# Mutating a minibinder against a Sporocytophaga bacteriocin-protection protein

Target, the bacteriocin-protection protein from Sporocytophaga: MGNIGPIFFAEEQELRNWFEKNFKKKKELLIGYYKEDSEKKGINISQSIDQALCFGWTEGVRKSLDKEEYVIRFTPRKPKSMWSPVHIHKVEELLKKGLMKFEGIEVFNKRQGCDSGVFPFEKAETILDDFLEEKFKANNKAWSFFNATAPSYKRKVINWIMNADQRSIREERLDTLIRECEAEKMLC

Starting minibinder: SEEEIRRVVEREFEREMKEPGVTEDSLFRLQMRLLKEAVDLGSKKLAEIAQEAYLKFIKEYRAQ

All structures and binding changes here are computed predictions, not measurements.

1. The binder variant Arg29Leu, Lys44Leu, Tyr54Met has far lower predicted affinity than the starting design, which remains the baseline. Originally, Arg29 rests on target Phe121, Tyr54 lies against target Lys96, and Lys44 meets target Phe102 while forming a salt bridge with Glu103. The variant cannot be placed reliably, so it is unclear which change matters.

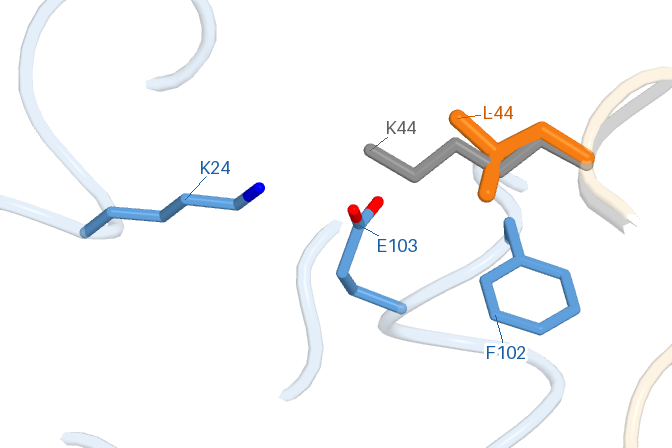
Lys44Leu laid onto the earlier pose near target Lys24, Phe102 and Glu103, with the old side chain gray, the new one orange and target residues blue. Here and below, any dashes link polar atoms that lie close in one sampled model; the discussion ignores those that don't recur across predictions.

2. Lys44Val with Gln51Ser keeps predicted affinity about level, and the baseline stays. Val44 still meets target Phe102, giving up both the salt bridge and an unfavorable closeness to positively charged target Lys24. Ser51 loses glutamine's hydrogen bonds to the backbone of target Leu99 and Met100. The binder shifts, and its Ser1 and Glu4 reach target Glu180 and Arg179, which may compensate.

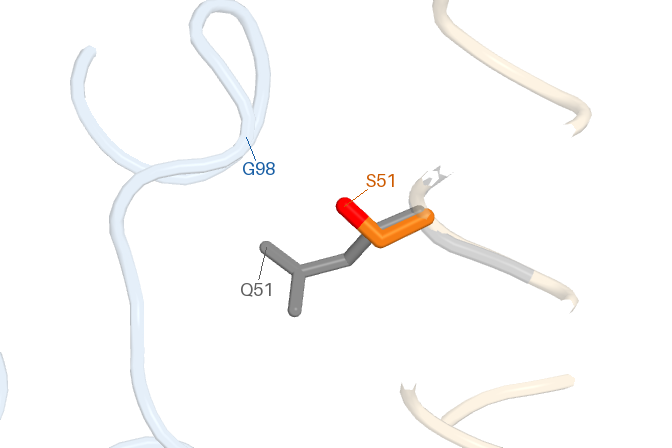
Gln51Ser near target Gly98.

3. In silico, the Glu4Ala, Met32Leu, Tyr61Leu variant's affinity is on par with the baseline, which is kept. Leu32 retains target Phe119 but lets go of Leu95, which binder Leu35 picks up as the pose moves, perhaps an even hydrophobic trade. Ala4 only grazes the target, and position 61 has no lasting contact before or after.

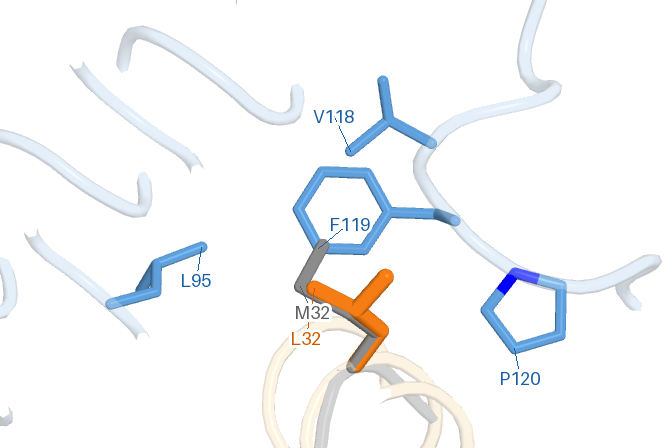
Met32Leu among target Leu95, Val118, Phe119 and Pro120.

4. Leu35Met with Lys36Arg lowers predicted affinity, and both are dropped. On the binder's second helix, Met35 keeps target Ile105 and adds Leu95, while Arg36, like the lysine, only brushes target Asn109. The pose shifts and binder Met32 leaves target Phe119, so the added reach may come at the expense of overall fit.

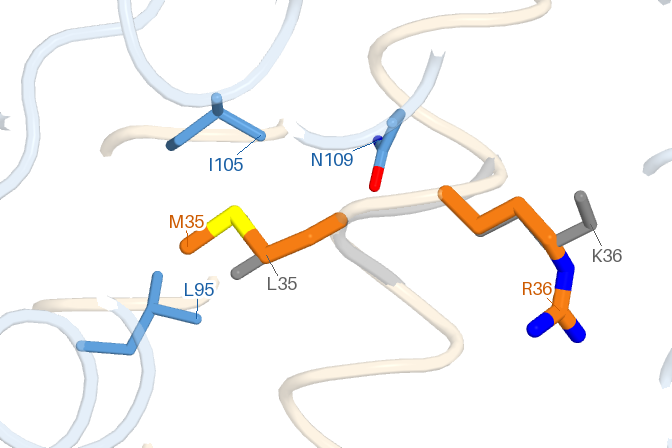
Leu35Met and Lys36Arg near target Leu95, Ile105 and Asn109.

5. With Arg29Leu and Leu35Tyr, modelled affinity falls far below the baseline. Leu29 scarcely reaches target Phe121, and Tyr35 spans target Leu95 and Ile105. On the third helix, binder Gln51 loses its hydrogen bond to target Leu99, and binder Leu55 leaves target Lys97. The bulky ring may be tilting the binder away.

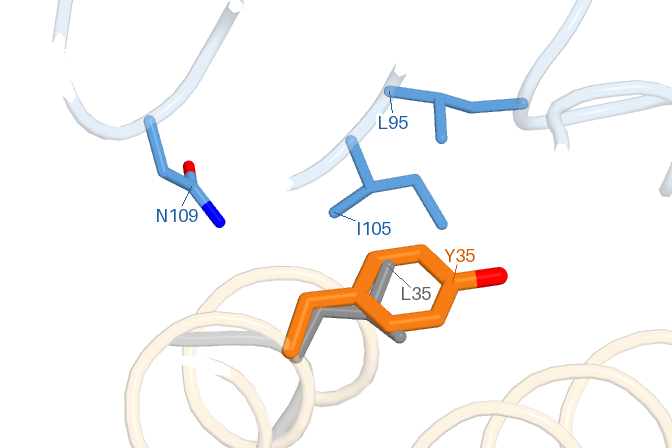
Leu35Tyr beside target Leu95, Ile105 and Asn109.

6. Computed affinity for the Asp25Asn, Ala47Glu variant declines steeply, and no reliable pose emerges. In the baseline, binder Asp25 skims target Phe121, and binder Ala47 sits just off target Phe102 and Ile105. A larger, charged side chain could be costly beside that hydrophobic pair, though the mutations are not tested separately.

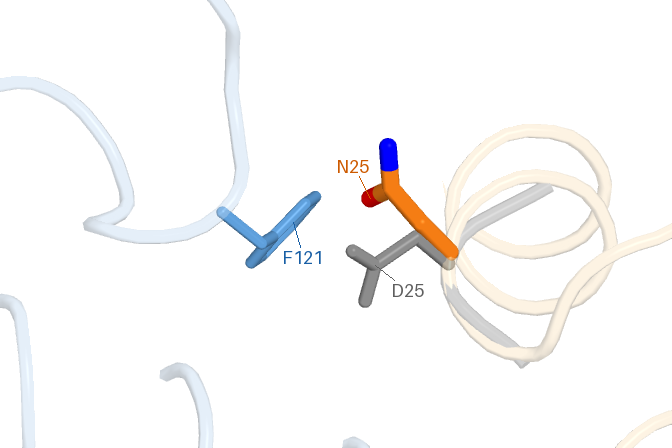
Asp25Asn laid onto the earlier pose near target Phe121.

7. The binder variant Ala38Phe, Ala47Gly has much lower predicted affinity. Both alanines lie at the edge of target Phe102. Phe38 meets target Trp160 instead, Gly47 has no lasting contact, and binder Val39 slides from target Ile105 to Phe102. Added bulk may displace the binder, and glycine may weaken its helix.

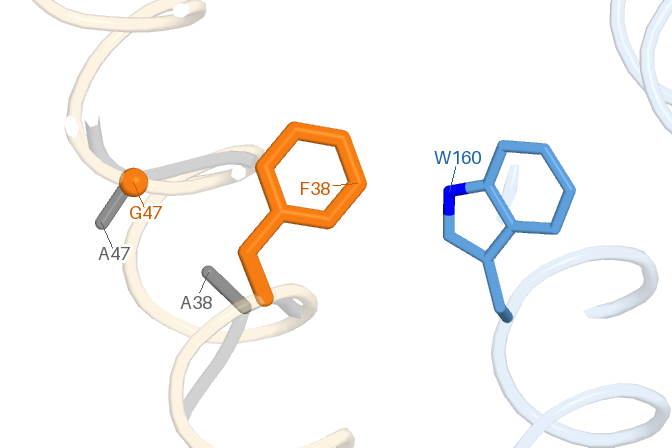
Ala38Phe and Ala47Gly with target Trp160.

8. Gln31Asp, Leu35Met and Ala47Gly together lower predicted affinity sharply, leaving no trustworthy pose. Binder Gln31 lightly touches target Leu95 in the baseline, so aspartate would bring a charge to a hydrophobic spot. The other mutations have each appeared in a weaker variant already, so the blame cannot be assigned.

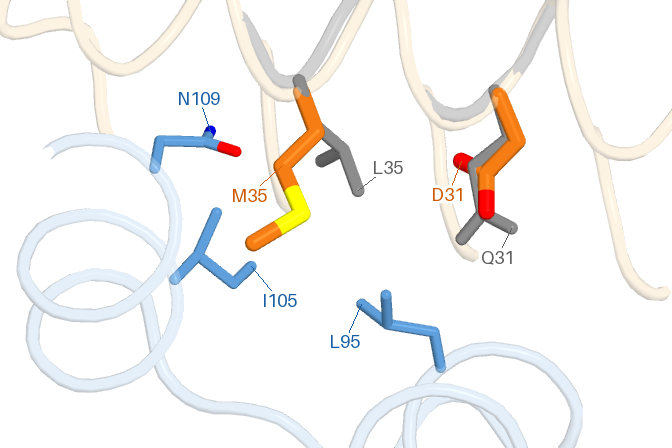
Leu35Met and Gln31Asp laid onto the earlier pose near target Leu95, Ile105 and Asn109.

9. In silico, the Arg29Gln, Leu35Phe, Leu55Arg variant's affinity drops far below the baseline. Gln29 loses target Phe121, and Phe35 covers target Leu95 and Ile105. Arg55 still lies along target Lys97, where it may suffer charge repulsion. Binder Ser1 and Glu4 gain the contacts seen in round 2, which evidently do not ensure a good result.

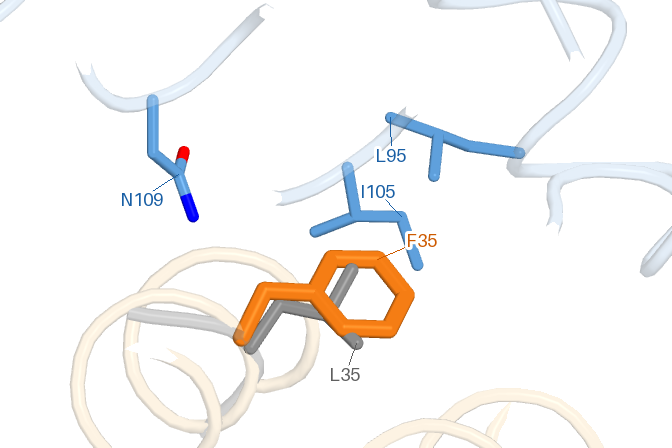
Leu35Phe beside target Leu95, Ile105 and Asn109.

10. With Phe28Tyr, Leu35Ile and Ala47Asn, predicted affinity decreases greatly. Binder Phe28 nestles among target Glu92, Leu95, Lys96 and Phe121, whereas Tyr28 keeps only Lys96. Ile35 adds target Phe119 and Asn47 presses against target Phe102, but in the shifted pose binder Val39 loses target Glu106.

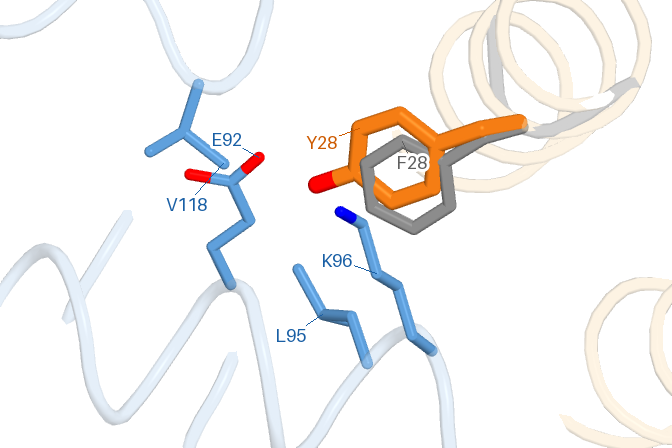
Phe28Tyr near target Glu92, Leu95, Lys96 and Val118.

11. Phe28Tyr with Tyr54Phe lowers predicted affinity, so the starting design remains the baseline. Phe54 lies against target Lys96 just as tyrosine does, but Tyr28 again holds only Lys96, and binder Gln51 loses its bond to target Leu99. The repeat suggests that a hydroxyl fits poorly at position 28.

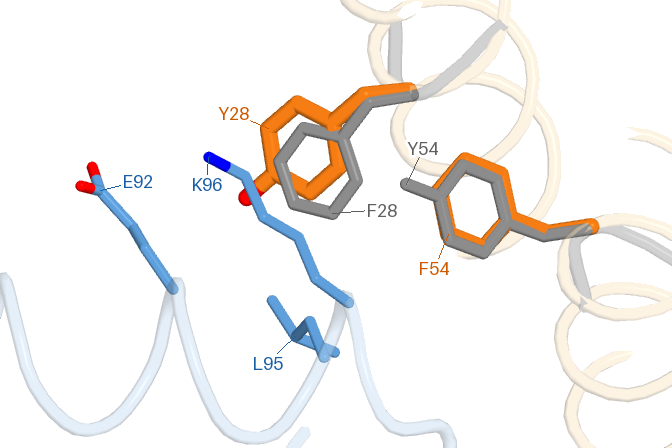
Phe28Tyr and Tyr54Phe near target Glu92, Leu95 and Lys96.

12. Modelled affinity for the Lys44Ala, Gln51Met variant roughly matches the baseline, and neither mutation is kept. Ala44 still meets target Phe102, while Met51 trades backbone hydrogen bonds for hydrophobic contact with target Ile105. As in round 2, the polar contacts at these positions seem replaceable when the binder's first helix gains target Arg179 and Glu180.

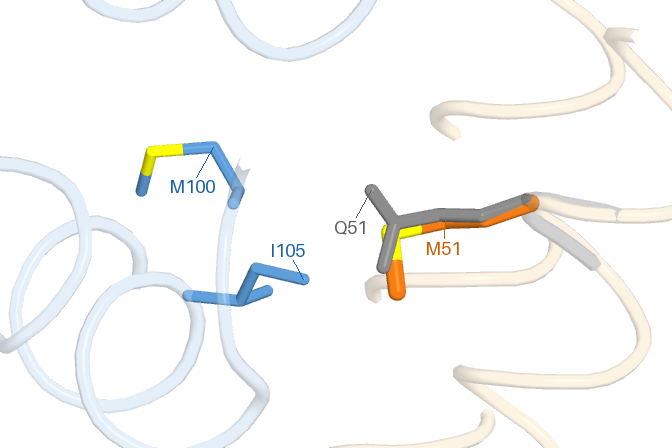
Gln51Met near target Met100 and Ile105.

13. The binder variant Glu12Ala, Leu55Ile, Glu60Lys has higher predicted affinity and becomes the baseline. Ile55 stays against target Lys97, and positions 12 and 60 have no lasting contact before or after. The pose holds while binder Leu35 and Gln51 both gain target Leu95. Snugger seating may explain the gain, as may a less negative binder facing target Glu92, Glu103 and Glu106, but no single mutation can be credited.

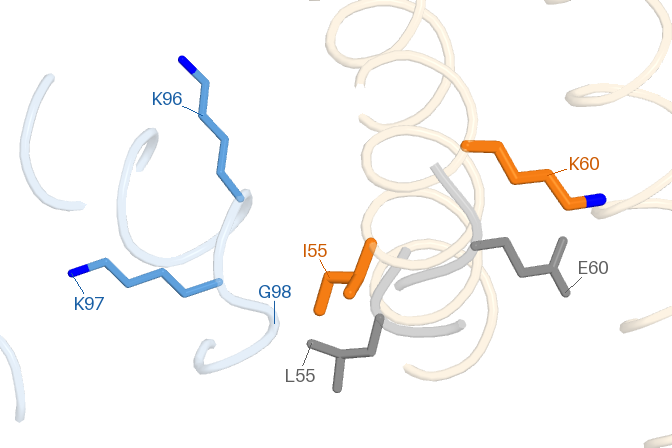
Leu55Ile and Glu60Lys with target Lys96, Lys97 and Gly98.

14. Against this new baseline, Ala53Gly with Ile58Val raises predicted affinity, and both are carried forward. These third-helix positions make no consistent contact with the target in either form. The pose shifts, but the contacts do not explain the improvement.

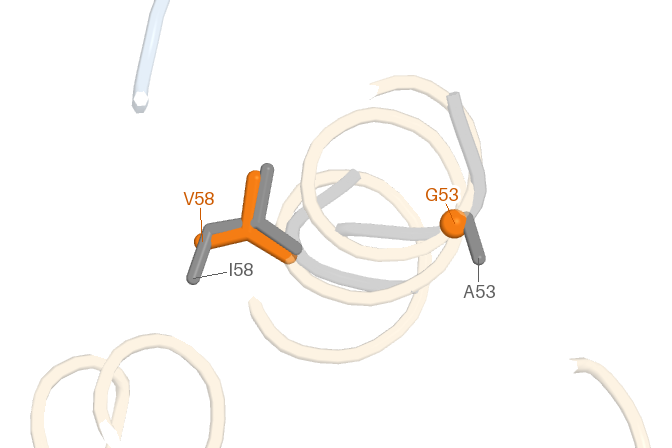
Ala53Gly and Ile58Val, with no target residue close enough to be drawn.

15. In silico, the Arg29Asn, Ala38Arg, Lys44Val variant's affinity declines sharply, and the mutations are discarded. Arg29 has no lasting contact in this baseline, and Asn29 merely grazes target Phe121 and Glu122. Arg38 finds no partner, while Val44 keeps target Phe102. As the pose moves, binder Leu35 loses target Leu95, and binder Val39 loses target Ile105 and Glu106. Lys44Val is tolerated in round 2, so suspicion falls on the other mutations.

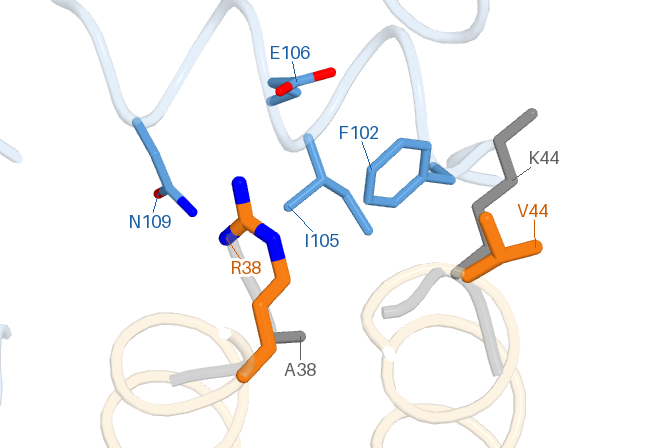
Lys44Val and Ala38Arg near target Phe102, Ile105, Glu106 and Asn109.

The best design comes from round 14 and carries Glu12Ala, Ala53Gly, Leu55Ile, Ile58Val and Glu60Lys. It has a confidently modelled interface and far better predicted affinity than the start.

Final sequence: SEEEIRRVVERAFEREMKEPGVTEDSLFRLQMRLLKEAVDLGSKKLAEIAQEGYIKFVKKYRAQ

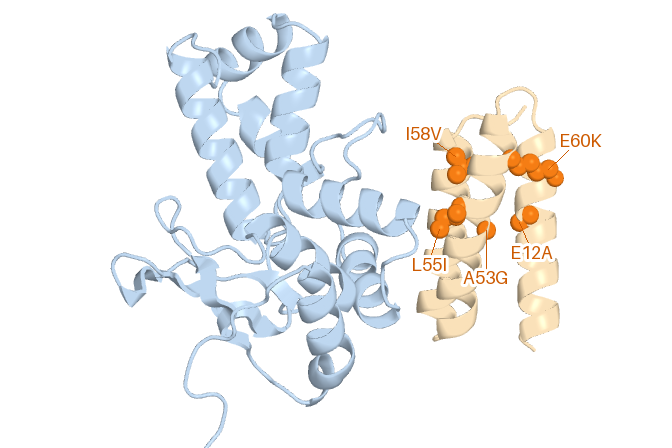
The final complex, with the target pale blue, the binder pale orange and the side chains that differ from the start as orange spheres.

The predictions favor a binder that covers target Leu95 and Ile105 with closely fitting hydrophobic side chains. On the second helix, that means Phe28, methionine or leucine at 32, Leu35, and Val39, which also meets target Glu106 and Asn109. On the third, Tyr54 and an aliphatic residue at 55, isoleucine in the best design, lie against target Lys96 and Lys97. Binder Lys44 meets target Phe102 and Glu103, and binder Gln51 bonds to the backbone of target Leu99 and Met100, although these two can be replaced together at little predicted cost.

The predictions disfavor tyrosine at binder position 28 and replacing Arg29, Leu35, Ala38 or Ala47, with the caution that these changes always come alongside others. Arg29's role is unexplained, since the best design makes no lasting contact through it. Larger side chains at 35 add contacts without improving predicted binding. The favored changes leave the central residues intact and make modest adjustments at the rim and beyond.